# Fitting a minibinder to a bacterial AAA family ATPase

The target, an AAA family ATPase from Streptomycetaceae (possibly one domain of it): MTTATPTAAQALVLNLAQPGDLVVMVGCAASGKSTLLRAVPLHRIVSLDTLRAIVSEPGDQAATADALLLQHQILGMRLRRGLTTYIDNVSCESHHRLQLIDLAHAHGRRVVAILTDAPLELCLARNSSRPDHQRVPEDVLRYQHRMARSARALLPHEGFDEIRHHRTGH

The starting minibinder, 85 residues long: MTELEKLMEKIKKEHNEFLEYLFENIKSKKEKKYLLFDYQAEIQKASYFLLFKNGDAETPEAIAFDNELDEFQVTVIEENERRMQ

Co-folded model of the target and the binder:
Amino acid sequence: MTTATPTAAQALVLNLAQPGDLVVMVGCAASGKSTLLRAVPLHRIVSLDTLRAIVSEPGDQAATADALLLQHQILGMRLRRGLTTYIDNVSCESHHRLQLIDLAHAHGRRVVAILTDAPLELCLARNSSRPDHQRVPEDVLRYQHRMARSARALLPHEGFDEIRHHRTGH
Amino acid sequence: MTELEKLMEKIKKEHNEFLEYLFENIKSKKEKKYLLFDYQAEIQKASYFLLFKNGDAETPEAIAFDNELDEFQVTVIEENERRMQ
């Protein structure tokens, strides 16, 4: 549990969510998602990376399908209870975001997107400094960054109740 | 016409054909939306690897191509929505 005063960016993340909201983080690896989520209580964060580690081992990408199935079940349970939840995935592909939106709306909950936008070179530098199990292959990161750029144009058409852009390193 | 311009023309033609396919064959509005977004994501992925693999991904021409693709894909989404009303 953090006792520190949140930064202005962290306060935006906290103030954006209303009780019961599903908050979807959108951005490539190393784009600043975890920094924003540092002030969020850990039990409110559902991370695909964590779920992969639970169902297999840290960094095991072969476990993605199982981790996503588990994520969907956890979200259903939390949405039914009206709990505020933060999805800590890259979420750079529109069809995955549509599934999250449909799930939240099926439970009568709002869904909010936070797009983290950082220059590609900054993301690459940050990623290269990560521990091995957190580091994303460069070609995957470049792909994610390109798809996150397209998300900027696409998010308004997907059904989000609110969209926030957070830019860093510009 | 450049190779990028030829590719864009093909992508636009195929998008329009795919949209017609959806309206001819898929009754569910929700399923049409999912299929369109899946299709568009695959086109984004394929065009990215074509541009990146040739070493052109960061040139002004590649960036302009990406912007035009994004704008065009939005117009197709809007048309899908319009036709379902």
């Amino acid at each position: 549990m953090t006792t520190a005063t949140p930064t202005a960016a962290q306060a935006l993340v906290l103030n954006l969510a209303q009780p019961g909201d599903l908050v979807v983080m959108v951005g490539c690896a190393a784009s600043g998602k975890s920094t924003l989520l540092r002030a969020v209580p850990l039990h409110r964060i559902v991370s695909l990376d964590t779920l992969r580690a639970i169902v297999s081992e840290p960094g095991d990408q072969a476990a993605t399908a199982d981790a996503l199935l588990l994520q969907h079940q956890i979200l259903g349970m939390r949405l039914r209870r009206g709990l505020t939840t933060y999805i800590d995935n890259v979420s750079c592909e529109s069809h995955h975001r549509l599934q999250l939106i449909d799930l939240a709306h099926a439970h009568g909950r709002r869904v909010v997107a936070i797009l983290t936008d950082a220059p590609l070179e900054l993301c690459l530098a940050r990623n290269s400094s990560r521990p091995d199990h957190q580091r994303v292959p460069e070609d995957v990161l470049r792909y994610q960054h390109r798809m996150a750029r397209s998300a900027r144009a696409l998010l308004p058409h997907e059904g989000f109740d609110e969209i926030r852009h957070h830019r860093t390193g510009h | 016409m450049t190779e990028l311009e030829k590719l864009m023309e093909k992508i636009k033609k195929e998008h329009n054909e795919f949209l017609e396919y959806l309206f001819e064959n898929i009754k569910s509005k929700k399923e049409k939306k999912y299929l369109l977004f899946d299709y568009q994501a695959e086109i984004q992925k394929a065009s990215y690897f074509l541009l990146f693999k040739n070493g052109d991904a960061e040139t002004p021409e590649a960036i302009a191509f990406d912007n035009e693709l994004d704008e065009f894909q939005v117009t197709v989404i809007e048309e899908n929505e319009r036709r379902m009303q």

The site is mostly helical. One stretch of the target presents S94, H95, L98 and D102. Another runs from R142 to E158, passing Y143, the positively charged R146 and R149, and the small A153. The binder lays helix 2 across both stretches and helix 3 along the second. Below, every residue numbered above 85 is the target's, and the rest are the binder's.

Every structure and binding verdict here is computed, not measured. Each mutant is made from, and compared with, the current lead, initially the starting design.

## 1. F52Y

The F52Y mutant is a better binder than the starting design: agree or disagree? Disagree; predicted binding is about equal. On helix 2, F52 rests against the target's R142, whereas the tyrosine finds no lasting partner. That contact seems to contribute little, and the starting design stays.

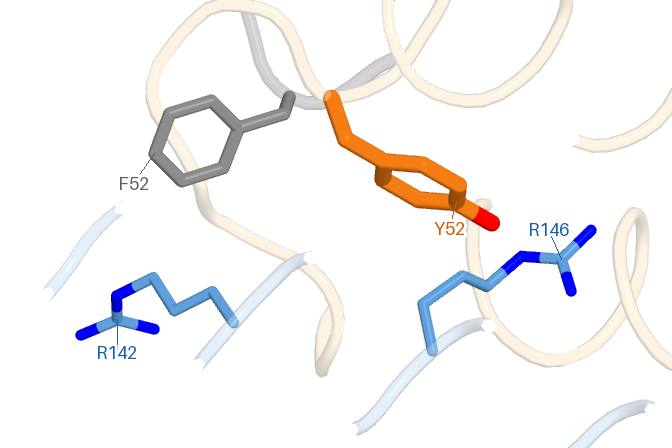
F52Y beside target R142 and R146, with the old side chain gray, the new one orange and target residues blue. These views use one predicted model apiece and draw its polar contacts as dashes; the description keeps to bonds found in a majority of the models.

## 2. Q44R

Should Q44R be avoided? No, it boosts predicted binding. Q44, on helix 2, touches only the target's M147. Arginine keeps that contact, reaches L154, hydrogen bonds to S94 and forms a salt bridge with E93. Its long stem and charged tip probably suit this mix of nonpolar and polar neighbors. This mutant becomes the current lead.

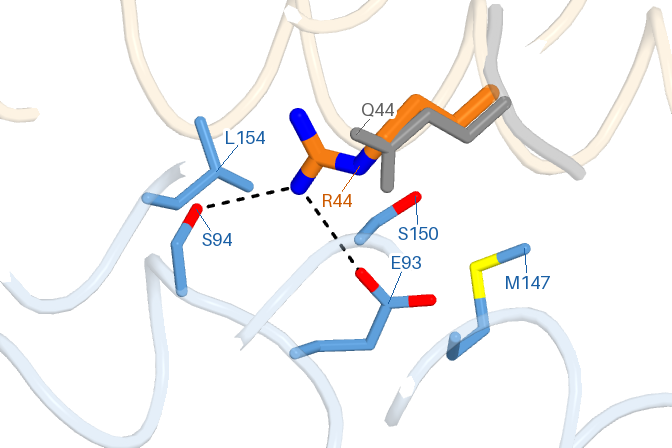
Q44R among target E93, S94, M147, S150 and L154.

## 3. Y34F and A62G

Do Y34F and A62G together weaken or strengthen binding? They strengthen it in the prediction, and both are carried forward. On helix 2, Y34 lies against target L98 and D102, hydrogen bonding to the latter; without the hydroxyl, F34 sits against H95 instead. Position 62, on helix 3, has no stable target contact either way. Elsewhere, the binder's K33 and F37 pick up H157, and its E58 gains a salt bridge with R142. Neither replacement can take the credit alone.

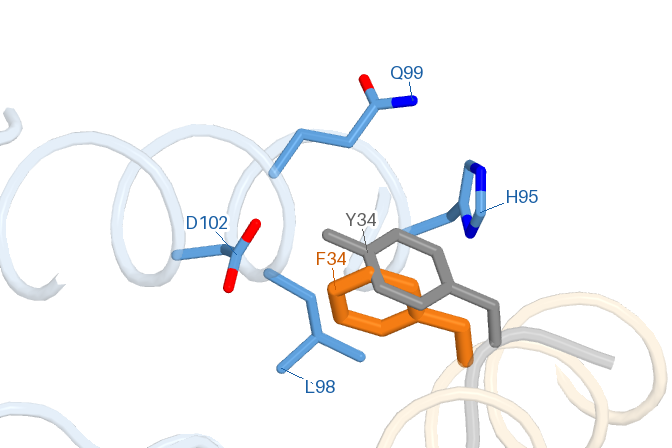
Y34F near target H95, L98, Q99 and D102.

## 4. F37S and E58L

F37S with E58L improves on the current lead: do you agree? The prediction disagrees, ranking it far worse. F37, on helix 2, presses against target L98, H157 and E158, while the loop residue E58 pairs with R142. The mutant cannot be placed reliably, so its contacts are unknown. Losing the ring, the charge or both could be responsible.

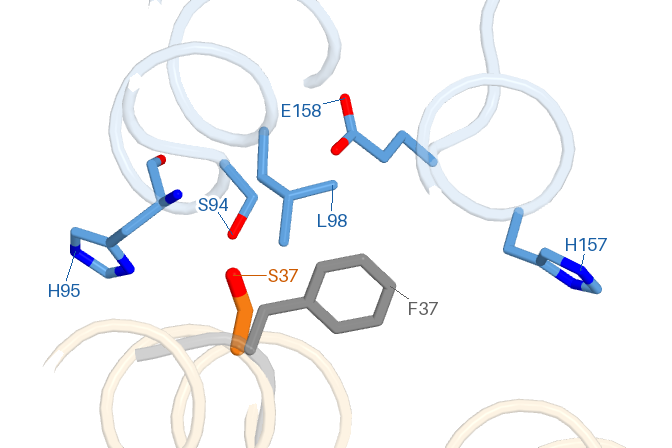
F37S laid onto the earlier design's pose, with target S94, H95, L98, H157 and E158.

## 5. D66M

Is D66M a replacement to avoid? Not necessarily; here it is predicted to be neutral. D66, on helix 3, forms salt bridges with target R146 and R149. Methionine gives up both but stays against R146, with a backbone hydrogen bond to it. The binder's F52 gains contacts with R142, Y143 and R146, perhaps compensating, although other helix 2 contacts with Y143 and M147 lapse. The current lead is unchanged.

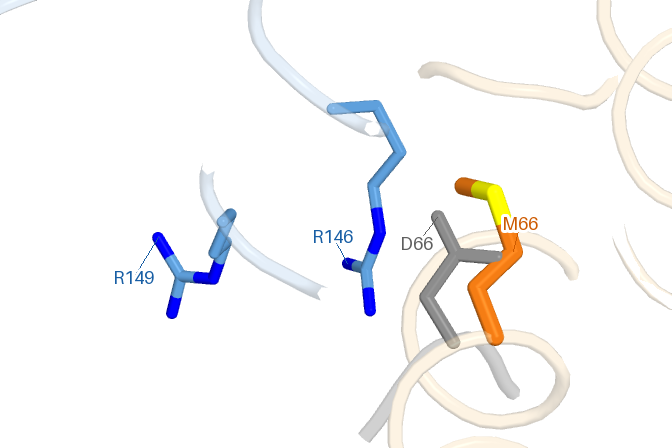
D66M beside target R146 and R149.

## 6. Y39K and F52R

Does pairing Y39K with F52R weaken or strengthen binding? It strengthens modelled binding, and both helix 2 replacements join the current lead. Position 39 has no regular target partner before or after. Position 52 trades contact with target D139 for a place near R142, where like charges should repel, so the local contacts do not explain the gain. Shifts elsewhere may: the binder's A41 meets H95, E58 meets L120, and Y48 hydrogen bonds to the backbone of Y143.

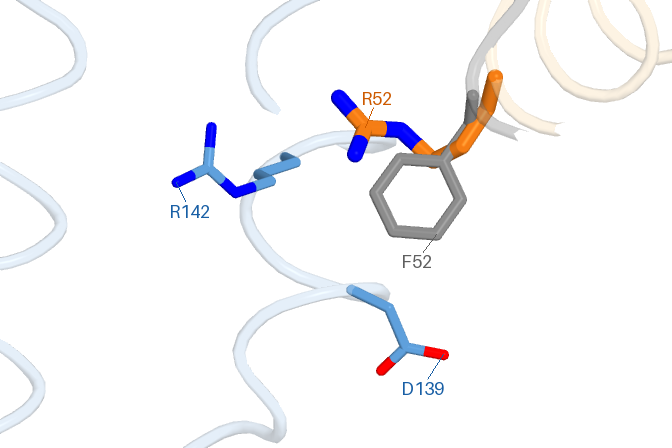
F52R near target D139 and R142.

## 7. D66Q and E78N

D66Q plus E78N makes a better binder: agree or disagree? Disagree; computed binding is about the same, and neither is kept. Glutamine still touches target R146 but loses the salt bridges to R146 and R149. Further along helix 3, N78 hydrogen bonds to H157, which E78 simply leans on. The effects may cancel, or both may be small.

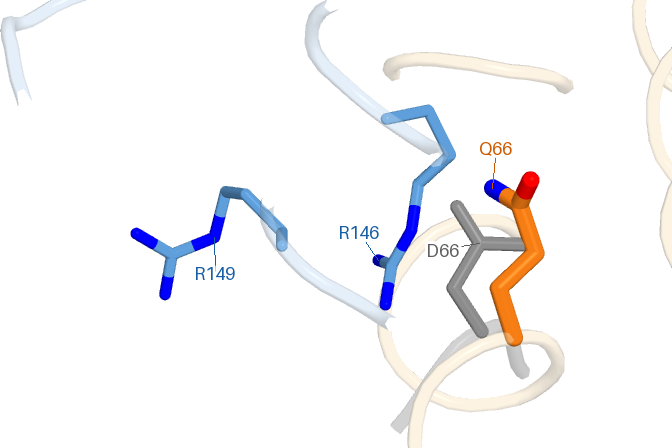
D66Q beside target R146 and R149.

## 8. D66M

Should D66M be avoided now that the current lead carries K39 and R52? Yes, predicted binding drops. The salt bridges to target R146 and R149 disappear, and the binder sits differently, with M66 against H95. The F52 that may have compensated in mutant 5 is no longer there. A replacement's effect can depend on the rest of the sequence.

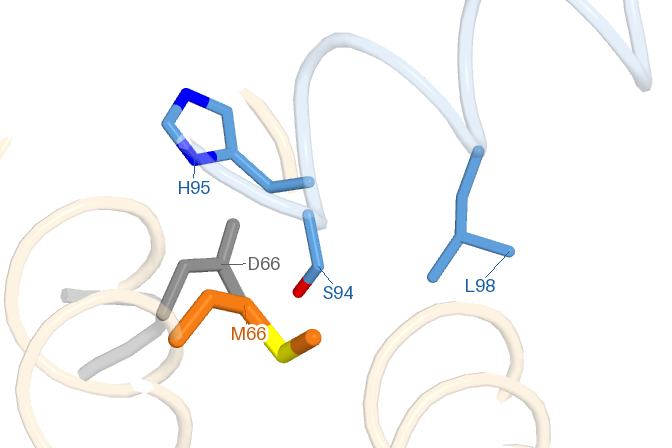
D66M with the old binder laid onto the new pose, near target S94, H95 and L98.

## 9. F34Y and A41P

Do F34Y and A41P weaken or strengthen binding? Together they weaken it greatly in the prediction. In the current lead, F34 covers target L98, Q99 and D102, and A41 touches H95. The mutant yields no trustworthy arrangement to compare. Proline is the likelier culprit, since it lacks the backbone hydrogen that helps hold helix 2 together, but it is not tested alone.

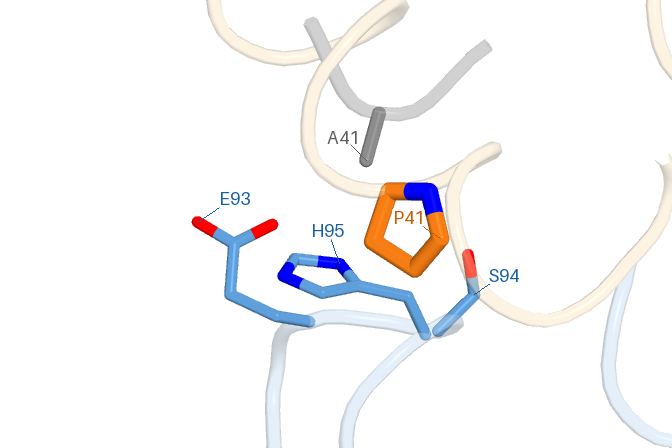
A41P laid onto the earlier design's pose, with target E93, S94 and H95.

## 10. D70Q

The D70Q mutant beats the current lead: agree or disagree? Disagree; it is expected to bind worse. D70, on helix 3, forms a salt bridge with target R146 and touches S150. The longer, neutral glutamine contacts A153 instead. This suggests that a negative charge facing R146 is worth keeping.

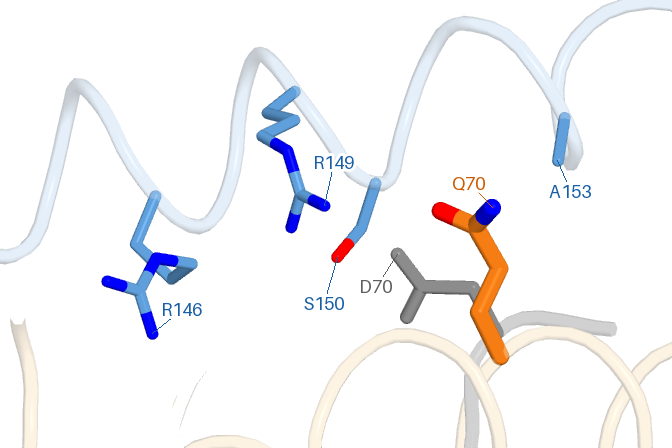
D70Q among target R146, R149, S150 and A153.

## 11. V74Y

Should a designer steer clear of V74Y? Yes, computed binding falls sharply. V74, on helix 3, fits against target A153 and H157, while tyrosine retains only H157. Helix 2 contacts also rearrange, with the binder's K33 leaving L98 and F34 leaving D102. The ring is probably too bulky to let the binder sit as before.

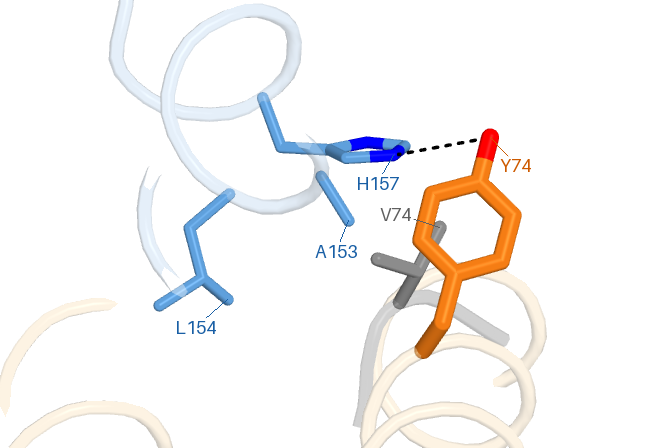
V74Y near target A153, L154 and H157.

## 12. R44Y and D70M

Is binding weaker or stronger with R44Y and D70M? Weaker, by prediction. Y44 lies against target R146, M147 and S150 and hydrogen bonds to the R146 backbone, but arginine's bond to S94 is gone. M70 touches R149 and S150 without replacing the salt bridge to R146. That loss echoes D70Q, although either replacement could contribute.

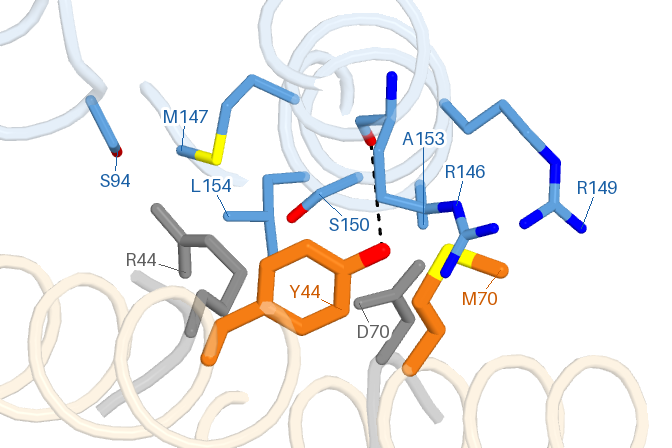
R44Y and D70M with target residues including S94, R146, M147, R149 and S150.

## 13. F37V and I63T

F37V with I63T gives a better binder: would you agree? The prediction does not; it finds them about equal to the current lead, which stays. Valine keeps target S94 and L98 and exchanges E158 for H95. Position 63, on helix 3, only grazes R149 with either side chain. In this pairing, at least, position 37 can do without a ring.

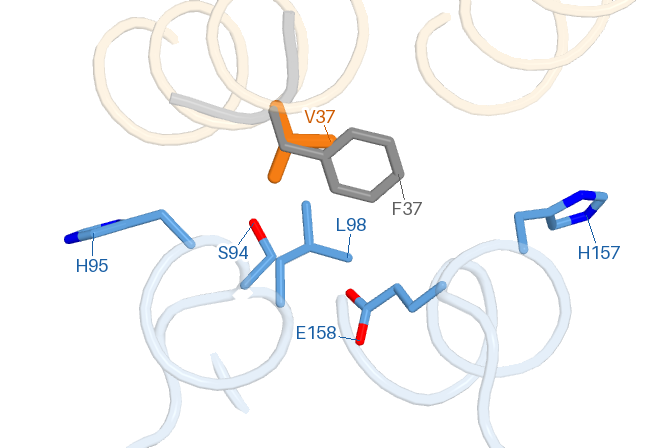
F37V among target S94, H95, L98, H157 and E158.

## 14. F34Y

Does F34Y alone weaken or strengthen binding? Neither; modelled binding holds steady, and F34 remains. Tyrosine stays against target L98 and D102 and adds hydrogen bonds to D102 and the L98 backbone, perhaps only repaying the cost of taking its hydroxyl out of water. This points toward proline as the trouble in mutant 9, and cautions against crediting Y34F alone in mutant 3.

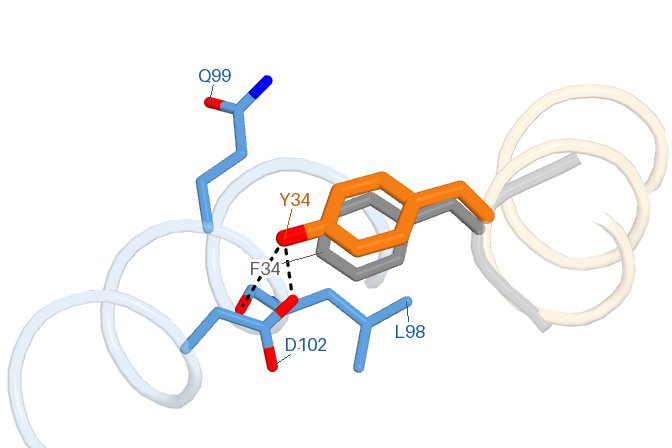
F34Y beside target L98, Q99 and D102.

## 15. R44L and Y48E

Do R44L and Y48E loosen or tighten binding? They loosen it severely in the prediction. L44 touches target M147 and S150 but cannot hydrogen bond to S94. One helical turn along, E48 still meets Y143 and R146 but loses tyrosine's bond to the Y143 backbone, and forms no salt bridge. The lost bonds and lost ring are plausible causes, though their shares cannot be separated.

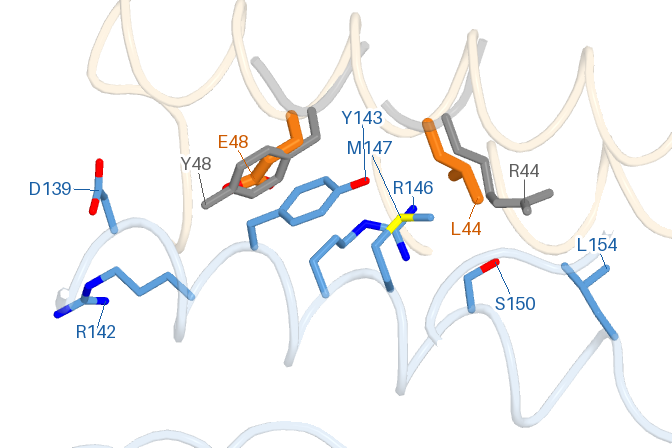
Y48E and R44L with target residues including Y143, R146, M147 and S150.

## 16. F37L and E58F

The mutant carrying F37L and E58F outdoes the current lead: agree or disagree? Disagree; it is predicted to bind far worse. L37 keeps target L98 but loses S94 and E158. F58 touches R142 without the salt bridge and leaves L120. A new bridge from the binder's R52 to D139 is evidently not enough. Since valine is tolerated at 37, suspicion falls on losing E58, as in mutant 4, but neither mutant isolates it.

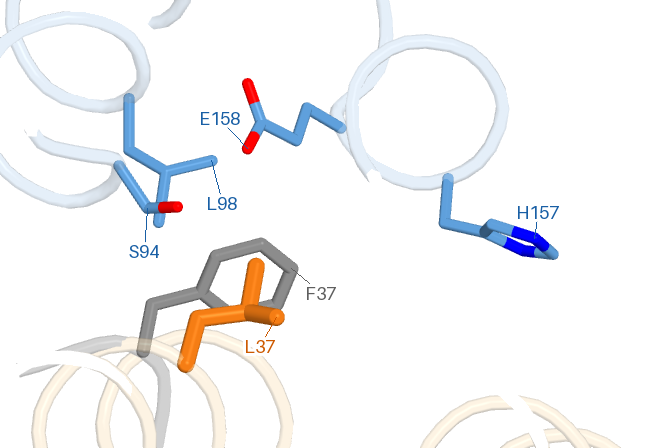
F37L near target S94, L98, H157 and E158.

## 17. F49V

Should F49V be avoided? Not necessarily; its computed effect is neutral. F49, on helix 2, rests on target Y143, and the shorter valine has no persistent contact. The binder's K45 and Y48 also touch Y143, which may make F49 dispensable. The current lead stays.

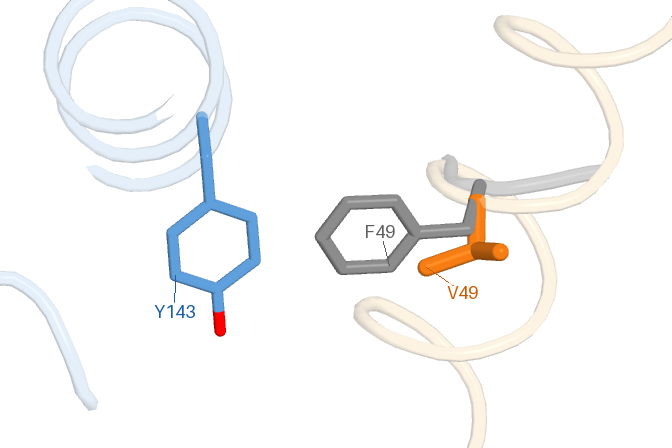
F49V beside target Y143.

## What the target wants

The best design overall is mutant 6, which carries Y34F, Y39K, Q44R, F52R and A62G. It is predicted to bind far better than the start, with a confidently modelled interface.

Its sequence: MTELEKLMEKIKKEHNEFLEYLFENIKSKKEKKFLLFDKQAEIRKASYFLLRKNGDAETPEGIAFDNELDEFQVTVIEENERRMQ

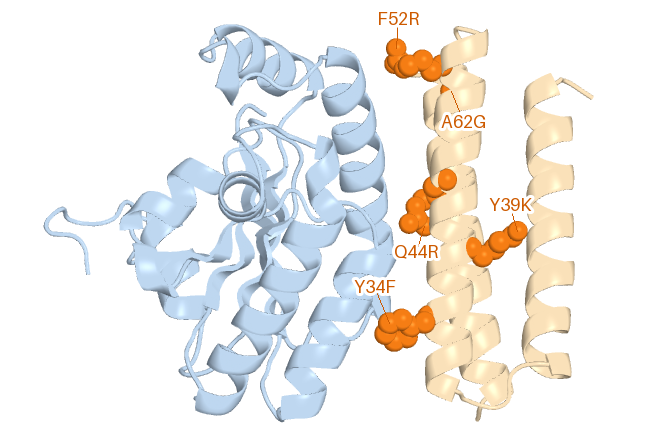
The final complex, with the target pale blue, the binder pale orange and side chains that differ from the start as orange spheres.

On helix 2, the predictions favor arginine at 44, reaching target S94 and M147; it is the only replacement shown to help by itself. They support an aromatic ring at 34 and phenylalanine at 37 over L98, with valine tolerated at 37 in one pairing, and keeping tyrosine at 48 against Y143. K39 and R52 help as a pair, while position 49 tolerates a smaller side chain.

Facing the target's R142, R146 and R149, the predictions favor acidic residues at binder positions 58, 66 and 70. The case is clearest for D70, depends on context for D66, and rests on paired replacements for E58. Position 74 appears to need a compact side chain such as valine against A153 and H157. The predictions argue against a bulky ring there, against removing the charge at 70, against giving up R44 and Y48 together, and probably against proline within helix 2.